The target is a winged helix-turn-helix domain-containing protein from Chloroflexota.

Target sequence: MTTTQTLSRAELLKQLRTTHAESVKRAQELLKEQKKMQQELCAVFREKARTVPEAAESTGIPANKVLWFVAAMKKYGVVVEAGMCGDYPLYKKAEEEA

Starting binder sequence: QSPEEIVEMAFSEDGPYISAERDENGNIEVYVDLPDIPGYVLSEEQVIQIAIDYLLFNGKDAIVVDIEKDGNTYRLIFIDLEYEELN

In silico complex, binder last:
């Protein structure tokens, strides 16, 4: 270590914790966006059965993200398949009040 | 690397294995084990997304506060927001 960058051990650990704090802030933003997108998708699928491309158009969420959310929502029972539209499955909100 | 293939693998039995434990302090540790498949690599953001989805659909609103990688295993530590407000 040079004298221009001589930090105590405690100060180096504090810098690392500050870096983690910035990562936490970004994770909070991500969670907020995820919840918003999931809420919008739930509303769309509660209204009527839709394909992934239709849900993407309706919400403005990119189709690749919608595909991810729908696959997760289906795995965890939030939405169910409700038939087909051509080669695309239709999805709708599962029965309320689990 | 199509979006469909990434999603299919992420939620299949042959994809990442996800498990979680709650510690005594109310924090949640999520483990994401990636399969050892050549060419199957997820970004850190994708791993965090998998863990967030897992917790959210299990009724937990949580934020990640730490992520450590060891080989193909990620250990993530989450603060459970239920304690602060949402539940």

All structures and binding outcomes below come from computation, and none from experiment.

The first design gives the binder lysine in place of Pro3 and tyrosine in place of Val7. It is predicted to destabilize the complex. In the parent sequence, Pro3 grazes the target's Leu67, and Val7 rests against that leucine and the target's Trp68. The variant has no reliable docked structure. Tyrosine may be too bulky here, but either change could be responsible, and both are dropped.

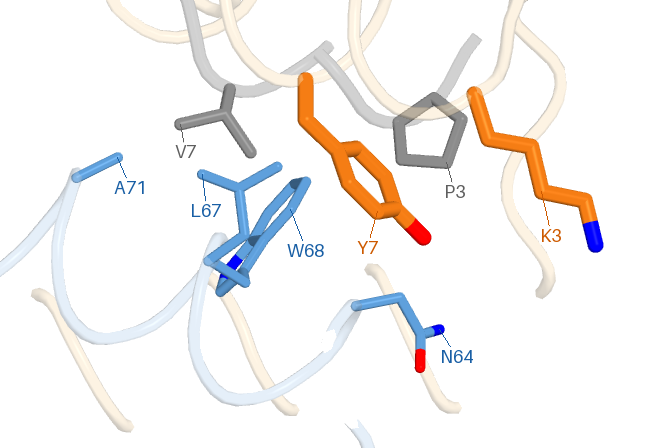
Tyrosine for Val7 and lysine for Pro3 near target Asn64, Leu67, Trp68 and Ala71, with old side chains gray, new ones orange and target residues blue. In every panel, a dashed line is a polar contact in that particular model; the discussion ignores those that don't recur across predictions.

With aspartate in place of Glu4, methionine in place of Tyr54 and glutamate in place of Asp66, the prediction is neutral. Binder position 4 still meets target Leu67, position 54 still meets target Tyr76, and position 66 has no lasting contact either way. The parent sequence stays.

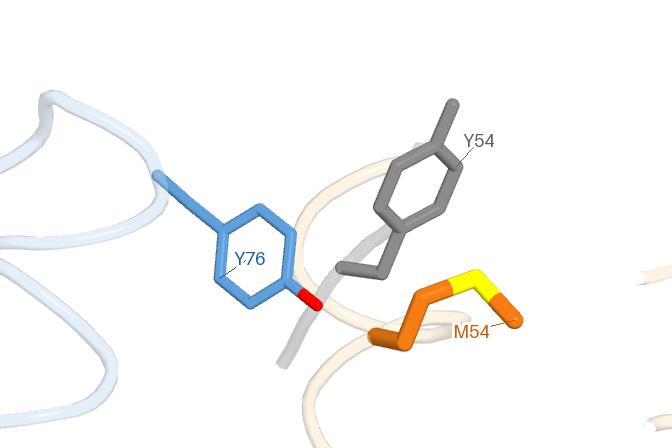
Methionine for Tyr54 beside target Tyr76.

Next comes leucine in place of Asp53, in the binder's second helix. The modelled interaction gets much stronger. Aspartate hydrogen-bonded to target Trp68, whereas leucine nestles against the target's Trp68, Phe69 and Ala72, and the binder shifts its position. Burying a charge is costly, so this nonpolar patch probably suits a hydrocarbon side chain better, even at the price of a hydrogen bond. This design becomes the parent sequence.

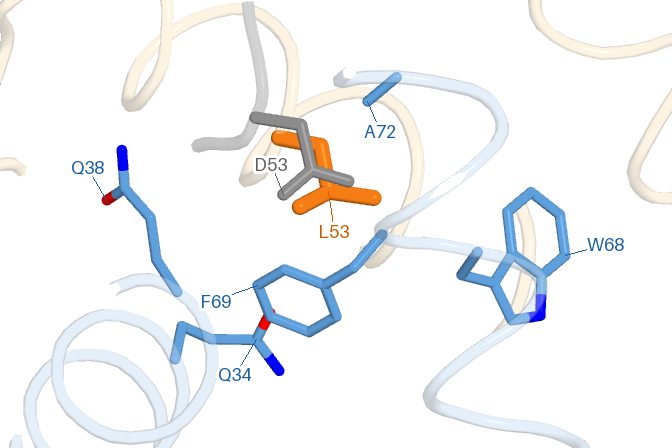
Leucine for Asp53 among target Gln34, Gln38, Trp68, Phe69 and Ala72.

Leucine in place of Phe57, histidine in place of Asn58 and threonine in place of Ile79 together come out far behind in the prediction. The binder moves. Its Leu57 keeps phenylalanine's contacts with target Ala72, Met73, Tyr76 and Val78 but loses Gln38, while its His58 leans on target Tyr76. Threonine gives up isoleucine's hold on target Arg9, Leu12 and Leu13. Lost packing at either 57 or 79 could explain the drop, and nothing is kept.

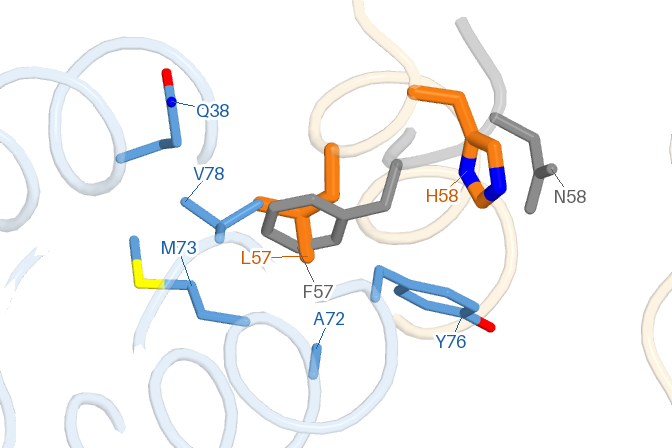
Leucine for Phe57 and histidine for Asn58, with target Gln38, Ala72, Met73, Tyr76 and Val78.

A design with valine in place of Ile18, tyrosine in place of Gln46 and isoleucine in place of Val64 is superior by the score. Binder position 18 stays off the interface. Tyrosine, like the glutamine before it, lies against target Trp68, and the longer Ile64 settles on target Ala27, which valine only brushed. The binder's first helix also gains contacts with target Asn64, Trp68 and Ala71. Fuller packing is a plausible cause, though no single change can be credited. All three are carried forward.

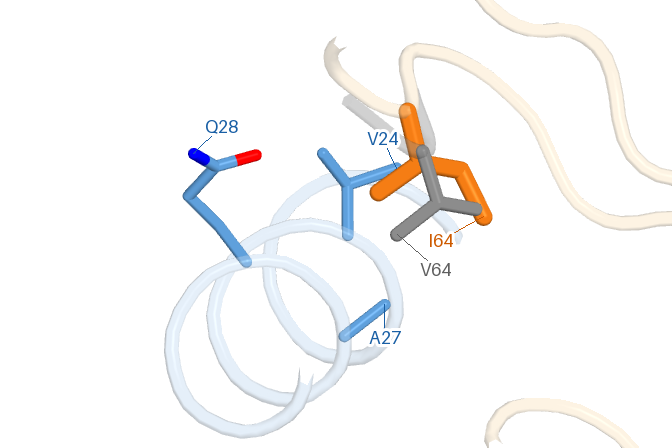
Isoleucine for Val64 near target Val24, Ala27 and Gln28, with the old binder overlaid on the new pose.

The following design has isoleucine in place of Leu53, tyrosine in place of Asn58 and valine in place of Ile67, and it is predicted to be deleterious. Isoleucine keeps leucine's partners and adds target Tyr76, while binder position 58 loses its faint touch on that tyrosine. Binder position 67, on a strand, stays against target Ser23 but loses a backbone hydrogen bond to target His20. That loss may matter, although the contacts single out no cause. The parent sequence stands.

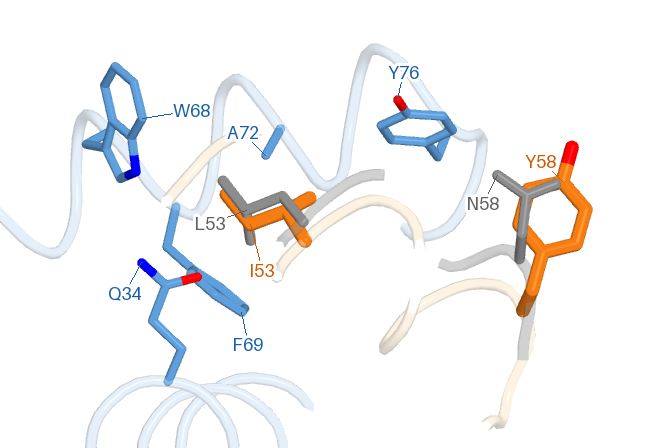
Isoleucine for Leu53 and tyrosine for Asn58, with target Gln34, Trp68, Phe69, Ala72 and Tyr76.

Glutamine in place of Ile52, paired with alanine in place of Leu81, is predicted to stabilize the complex. Glutamine retains target Leu30 and Gln34 but releases Leu31, which the binder's Ile63 picks up. Alanine, in a loop, just reaches target Arg9 and Leu31, where leucine had no stable partner. The binder's Asp61 and Leu86 also close on target Lys35. The gain may come from this resettling more than from either side chain, and both changes are kept.

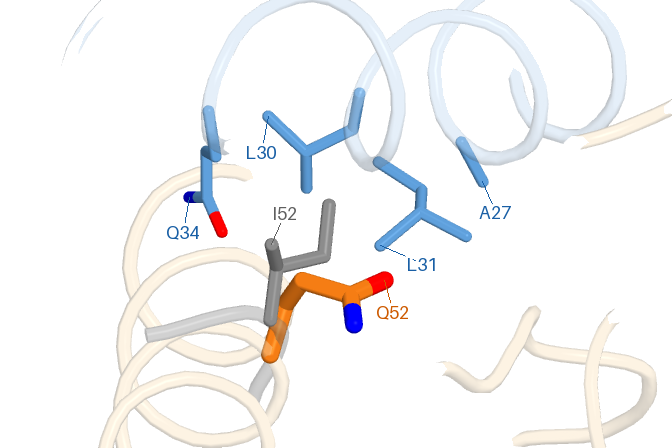
Glutamine for Ile52 beside target Ala27, Leu30, Leu31 and Gln34.

With tryptophan in place of Phe11 and isoleucine in place of Tyr54, the modelled interaction gets weaker. Tryptophan keeps target Trp68, Ala71 and Ala72, trades Lys75 for Tyr76, and adds a hydrogen bond to the backbone of Trp68. Isoleucine still touches target Tyr76. However, the binder's Gln49 and Leu53 both lose hold of target Trp68, which may outweigh the new bond. The pair is discarded.

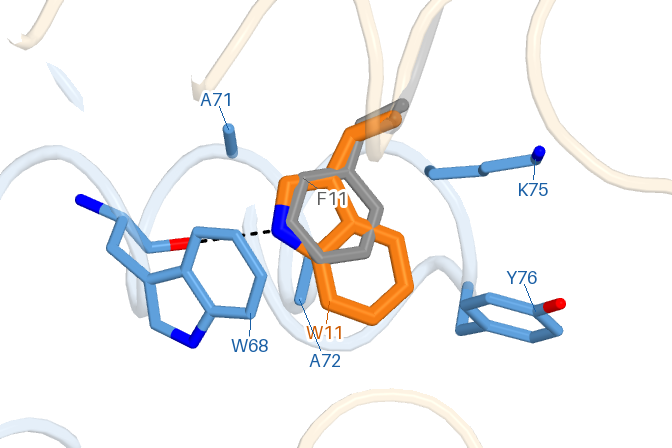
Tryptophan for Phe11, with target Trp68, Ala71, Ala72, Lys75 and Tyr76.

Aspartate in place of Phe11, tyrosine in place of Gln52 and tyrosine in place of Leu53 make a design that is far inferior by the score. No dependable binding arrangement emerges. A charge replaces the ring that covered target Trp68, Ala71 and Ala72, and two large rings enter the second helix where it faces target Leu30 and Phe69. Buried charge and crowding are both plausible causes, and none of the changes survives.

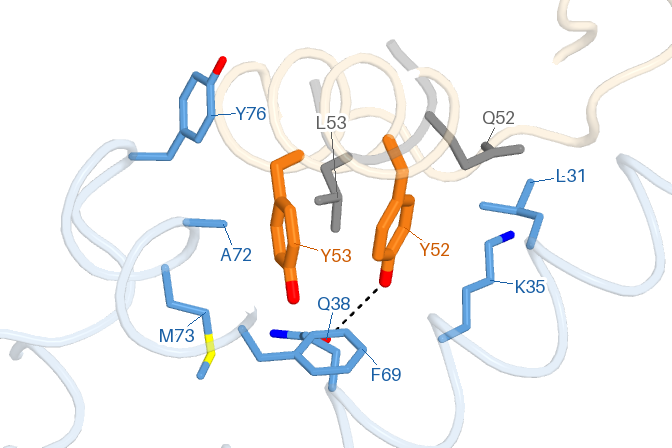
Tyrosines for Leu53 and Gln52, with target Leu31, Lys35, Gln38, Phe69, Ala72, Met73 and Tyr76.

Another design takes valine in place of Phe57 and tyrosine in place of Asp61. It comes out behind in the prediction. Valine reaches target Met73 and Tyr76 but not Phe69, Ala72 or Val78. Tyrosine still lies along target Lys35 but cannot form aspartate's salt bridge. Either loss could be costly, and the parent sequence is retained.

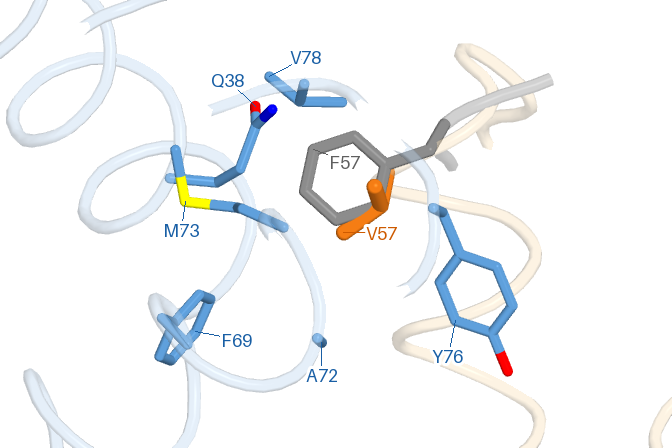
Valine for Phe57, with target Gln38, Phe69, Ala72, Met73, Tyr76 and Val78.

Isoleucine in place of Phe57, with glutamine in place of Asn87, is predicted to destabilize the complex. Isoleucine misses target Phe69 and Val78, and the binder's end residue loses a marginal touch on target Lys32. Since that touch was so light, the smaller side chain at 57 is the likelier cause. Neither change is kept.

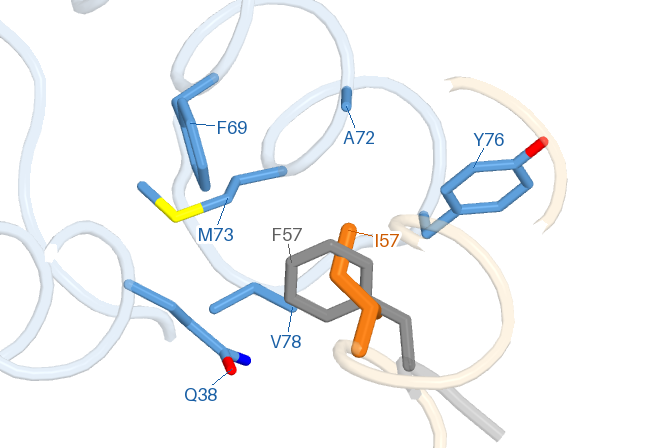
Isoleucine for Phe57, with target Gln38, Phe69, Ala72, Met73, Tyr76 and Val78.

On its own, glutamate in place of Ile79 is predicted to be strongly deleterious. Isoleucine, on the binder's fourth strand, lay against target Arg9. Glutamate finds no lasting partner despite its opposite charge, and the binder's Asp61 and Leu86 lose their packing on target Lys35. Recalling the threonine variant, this site appears to need a well-fitting nonpolar side chain. Ile79 stays.

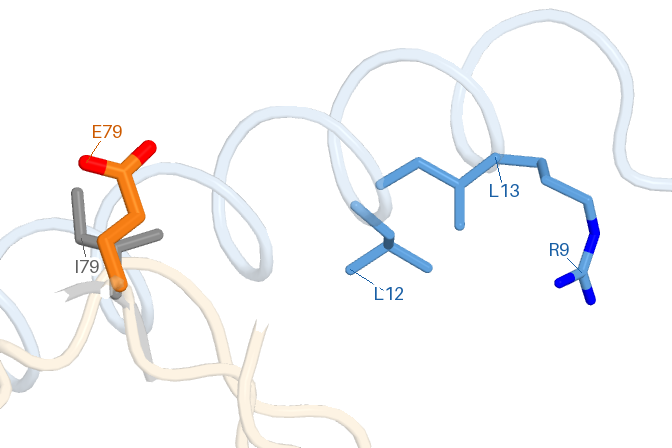
Glutamate for Ile79 near target Arg9, Leu12 and Leu13.

Tryptophan in place of Phe11 returns, now with isoleucine in place of Val65, and the design comes out ahead in the prediction. Tryptophan preserves all of phenylalanine's contacts, including target Lys75, and again bonds to the backbone of target Trp68. Binder position 65 exchanges packing on target Leu12 for a light touch on Leu16. The binder's Leu53 loses target Trp68 and Ala72, but this time its Gln49 keeps hold of Trp68. Tryptophan's value thus seems to depend on the accompanying changes. Both changes enter the parent sequence.

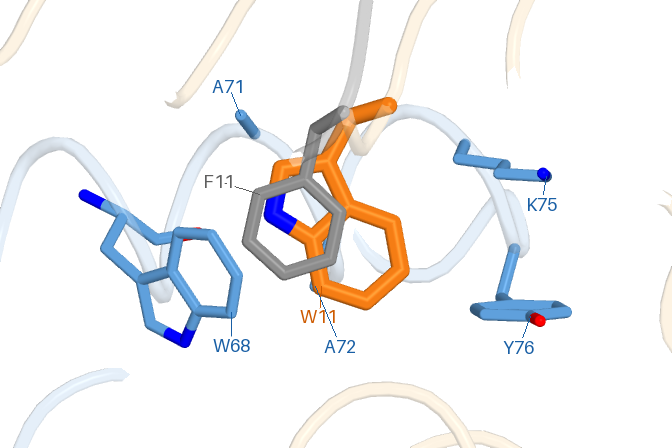
Tryptophan for Phe11, with target Trp68, Ala71, Ala72, Lys75 and Tyr76.

With valine in place of Gln49 as the only change, the modelled interaction gets much weaker. Valine still touches target Trp68 but cannot make glutamine's hydrogen bond to it, and the binder's Pro3, Glu4 and Ile6 lose target Asn64, Leu67 and Trp68, respectively. That bond probably helps hold both helices in position, so this site, unlike 53, seems to call for a polar group. Gln49 is retained.

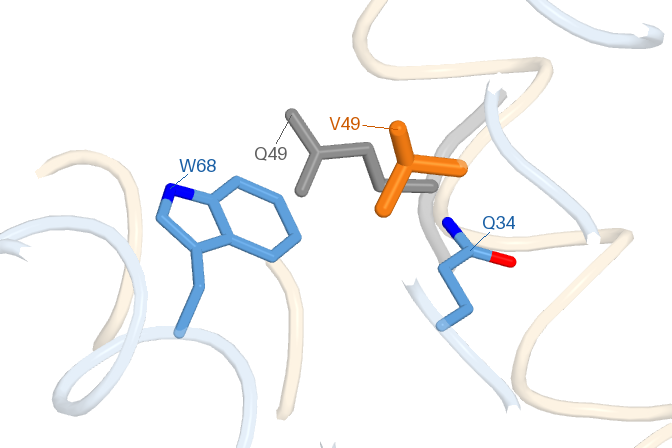
Valine for Gln49 beside target Gln34 and Trp68.

Alanine in place of Val7, phenylalanine in place of Trp11 and isoleucine in place of Gln52 give a design that is inferior by the score. Alanine loses target Leu67 and only skims Trp68 and Ala71. Phenylalanine keeps tryptophan's packing without its hydrogen bond, and isoleucine adds target Gln34 to Leu30 and Leu31. A looser first helix may be the cause, though the changes cannot be separated. All are dropped.

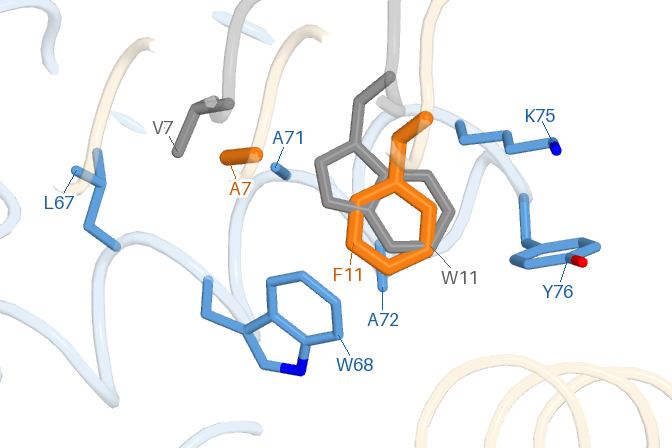
Phenylalanine for Trp11 and alanine for Val7, with target Leu67, Trp68, Ala71, Ala72, Lys75 and Tyr76.

Leucine in place of Phe57, combined with phenylalanine in place of Ile79, is predicted to be deleterious. The binder shifts, leucine loses target Phe69, and the new ring at 79 fails to keep isoleucine's contact with target Leu13. Being hydrophobic is apparently not enough, and shape probably matters too. The parent sequence holds.

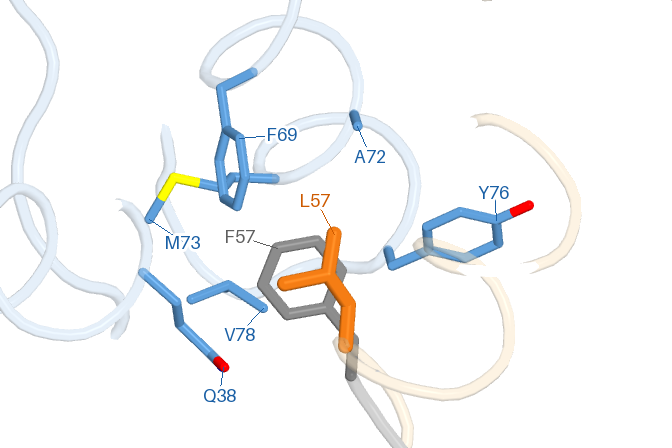
Leucine for Phe57, with target Gln38, Phe69, Ala72, Met73, Tyr76 and Val78.

A design with alanine in place of Glu29, glutamate in place of Gln52 and arginine in place of Phe57 falls far behind in the prediction. It yields no trustworthy complex. The binder's Glu29 had no regular partner, but the other changes bring charges to the target's Leu30 and Leu31 and to the largely nonpolar patch around its Met73, which is a likely explanation. None is kept.

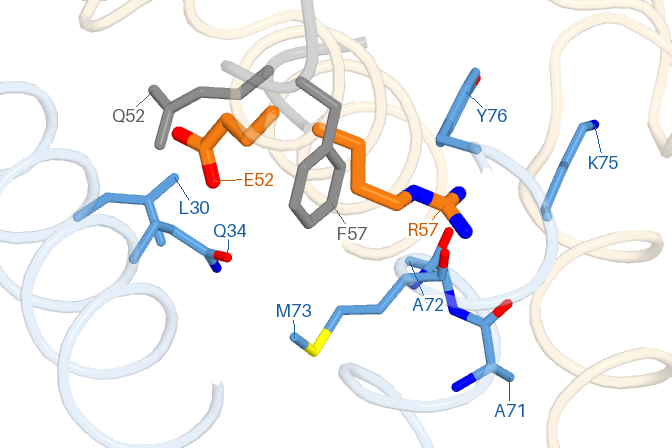
Arginine for Phe57 and glutamate for Gln52, overlaid on the earlier pose, with target Leu30, Gln34, Ala71, Ala72, Met73, Lys75 and Tyr76.

The best design is therefore the one that introduced Trp11 with Ile65. It also carries Val18, Tyr46, Gln52, Leu53, Ile64 and Ala81. Its interface is modelled with confidence, and it is far superior to the start by the score.

Final binder sequence: QSPEEIVEMAWSEDGPYVSAERDENGNIEVYVDLPDIPGYVLSEEYVIQIAQLYLLFNGKDAIIIDIEKDGNTYRLIFIDAEYEELN

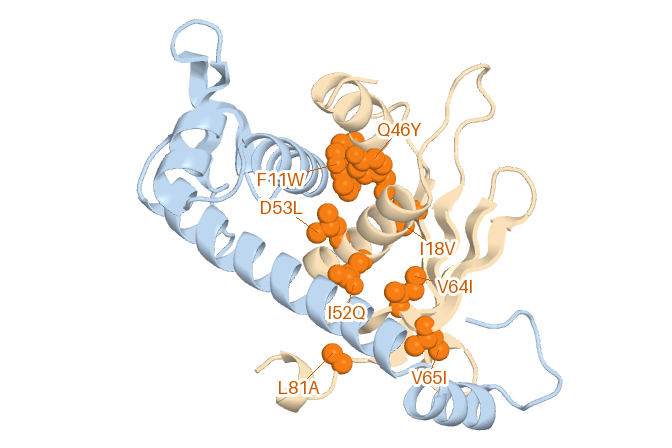
The whole final complex, with the target pale blue, the binder pale orange and the side chains that differ from the start as orange spheres.

The predictions favor a binder that surrounds the target's Trp68 and covers the nonpolar surface beside it. On the binder's first helix, that means a medium-sized hydrophobic residue such as valine at 7 and an aromatic ring at 11, with tryptophan preferred in some contexts. On the second, it means glutamine at 49 to hydrogen-bond to target Trp68, leucine at 53 against target Phe69, and phenylalanine at 57 to span target Phe69, Ala72, Met73, Tyr76 and Val78. Farther along, the favored binder has isoleucine at 79 near target Arg9 and Leu13. It also keeps Ile63 against target Leu31 and Asp61 paired with target Lys35, though neither was tested alone.

The predictions disfavor aspartate at binder position 53, glutamate at 79 and loss of the hydrogen bond at 49, each shown by a single change. On the weaker evidence of combined changes, they also argue against smaller side chains at 57, threonine or phenylalanine at 79, alanine or tyrosine at 7, and charges at 11, 52 or 57.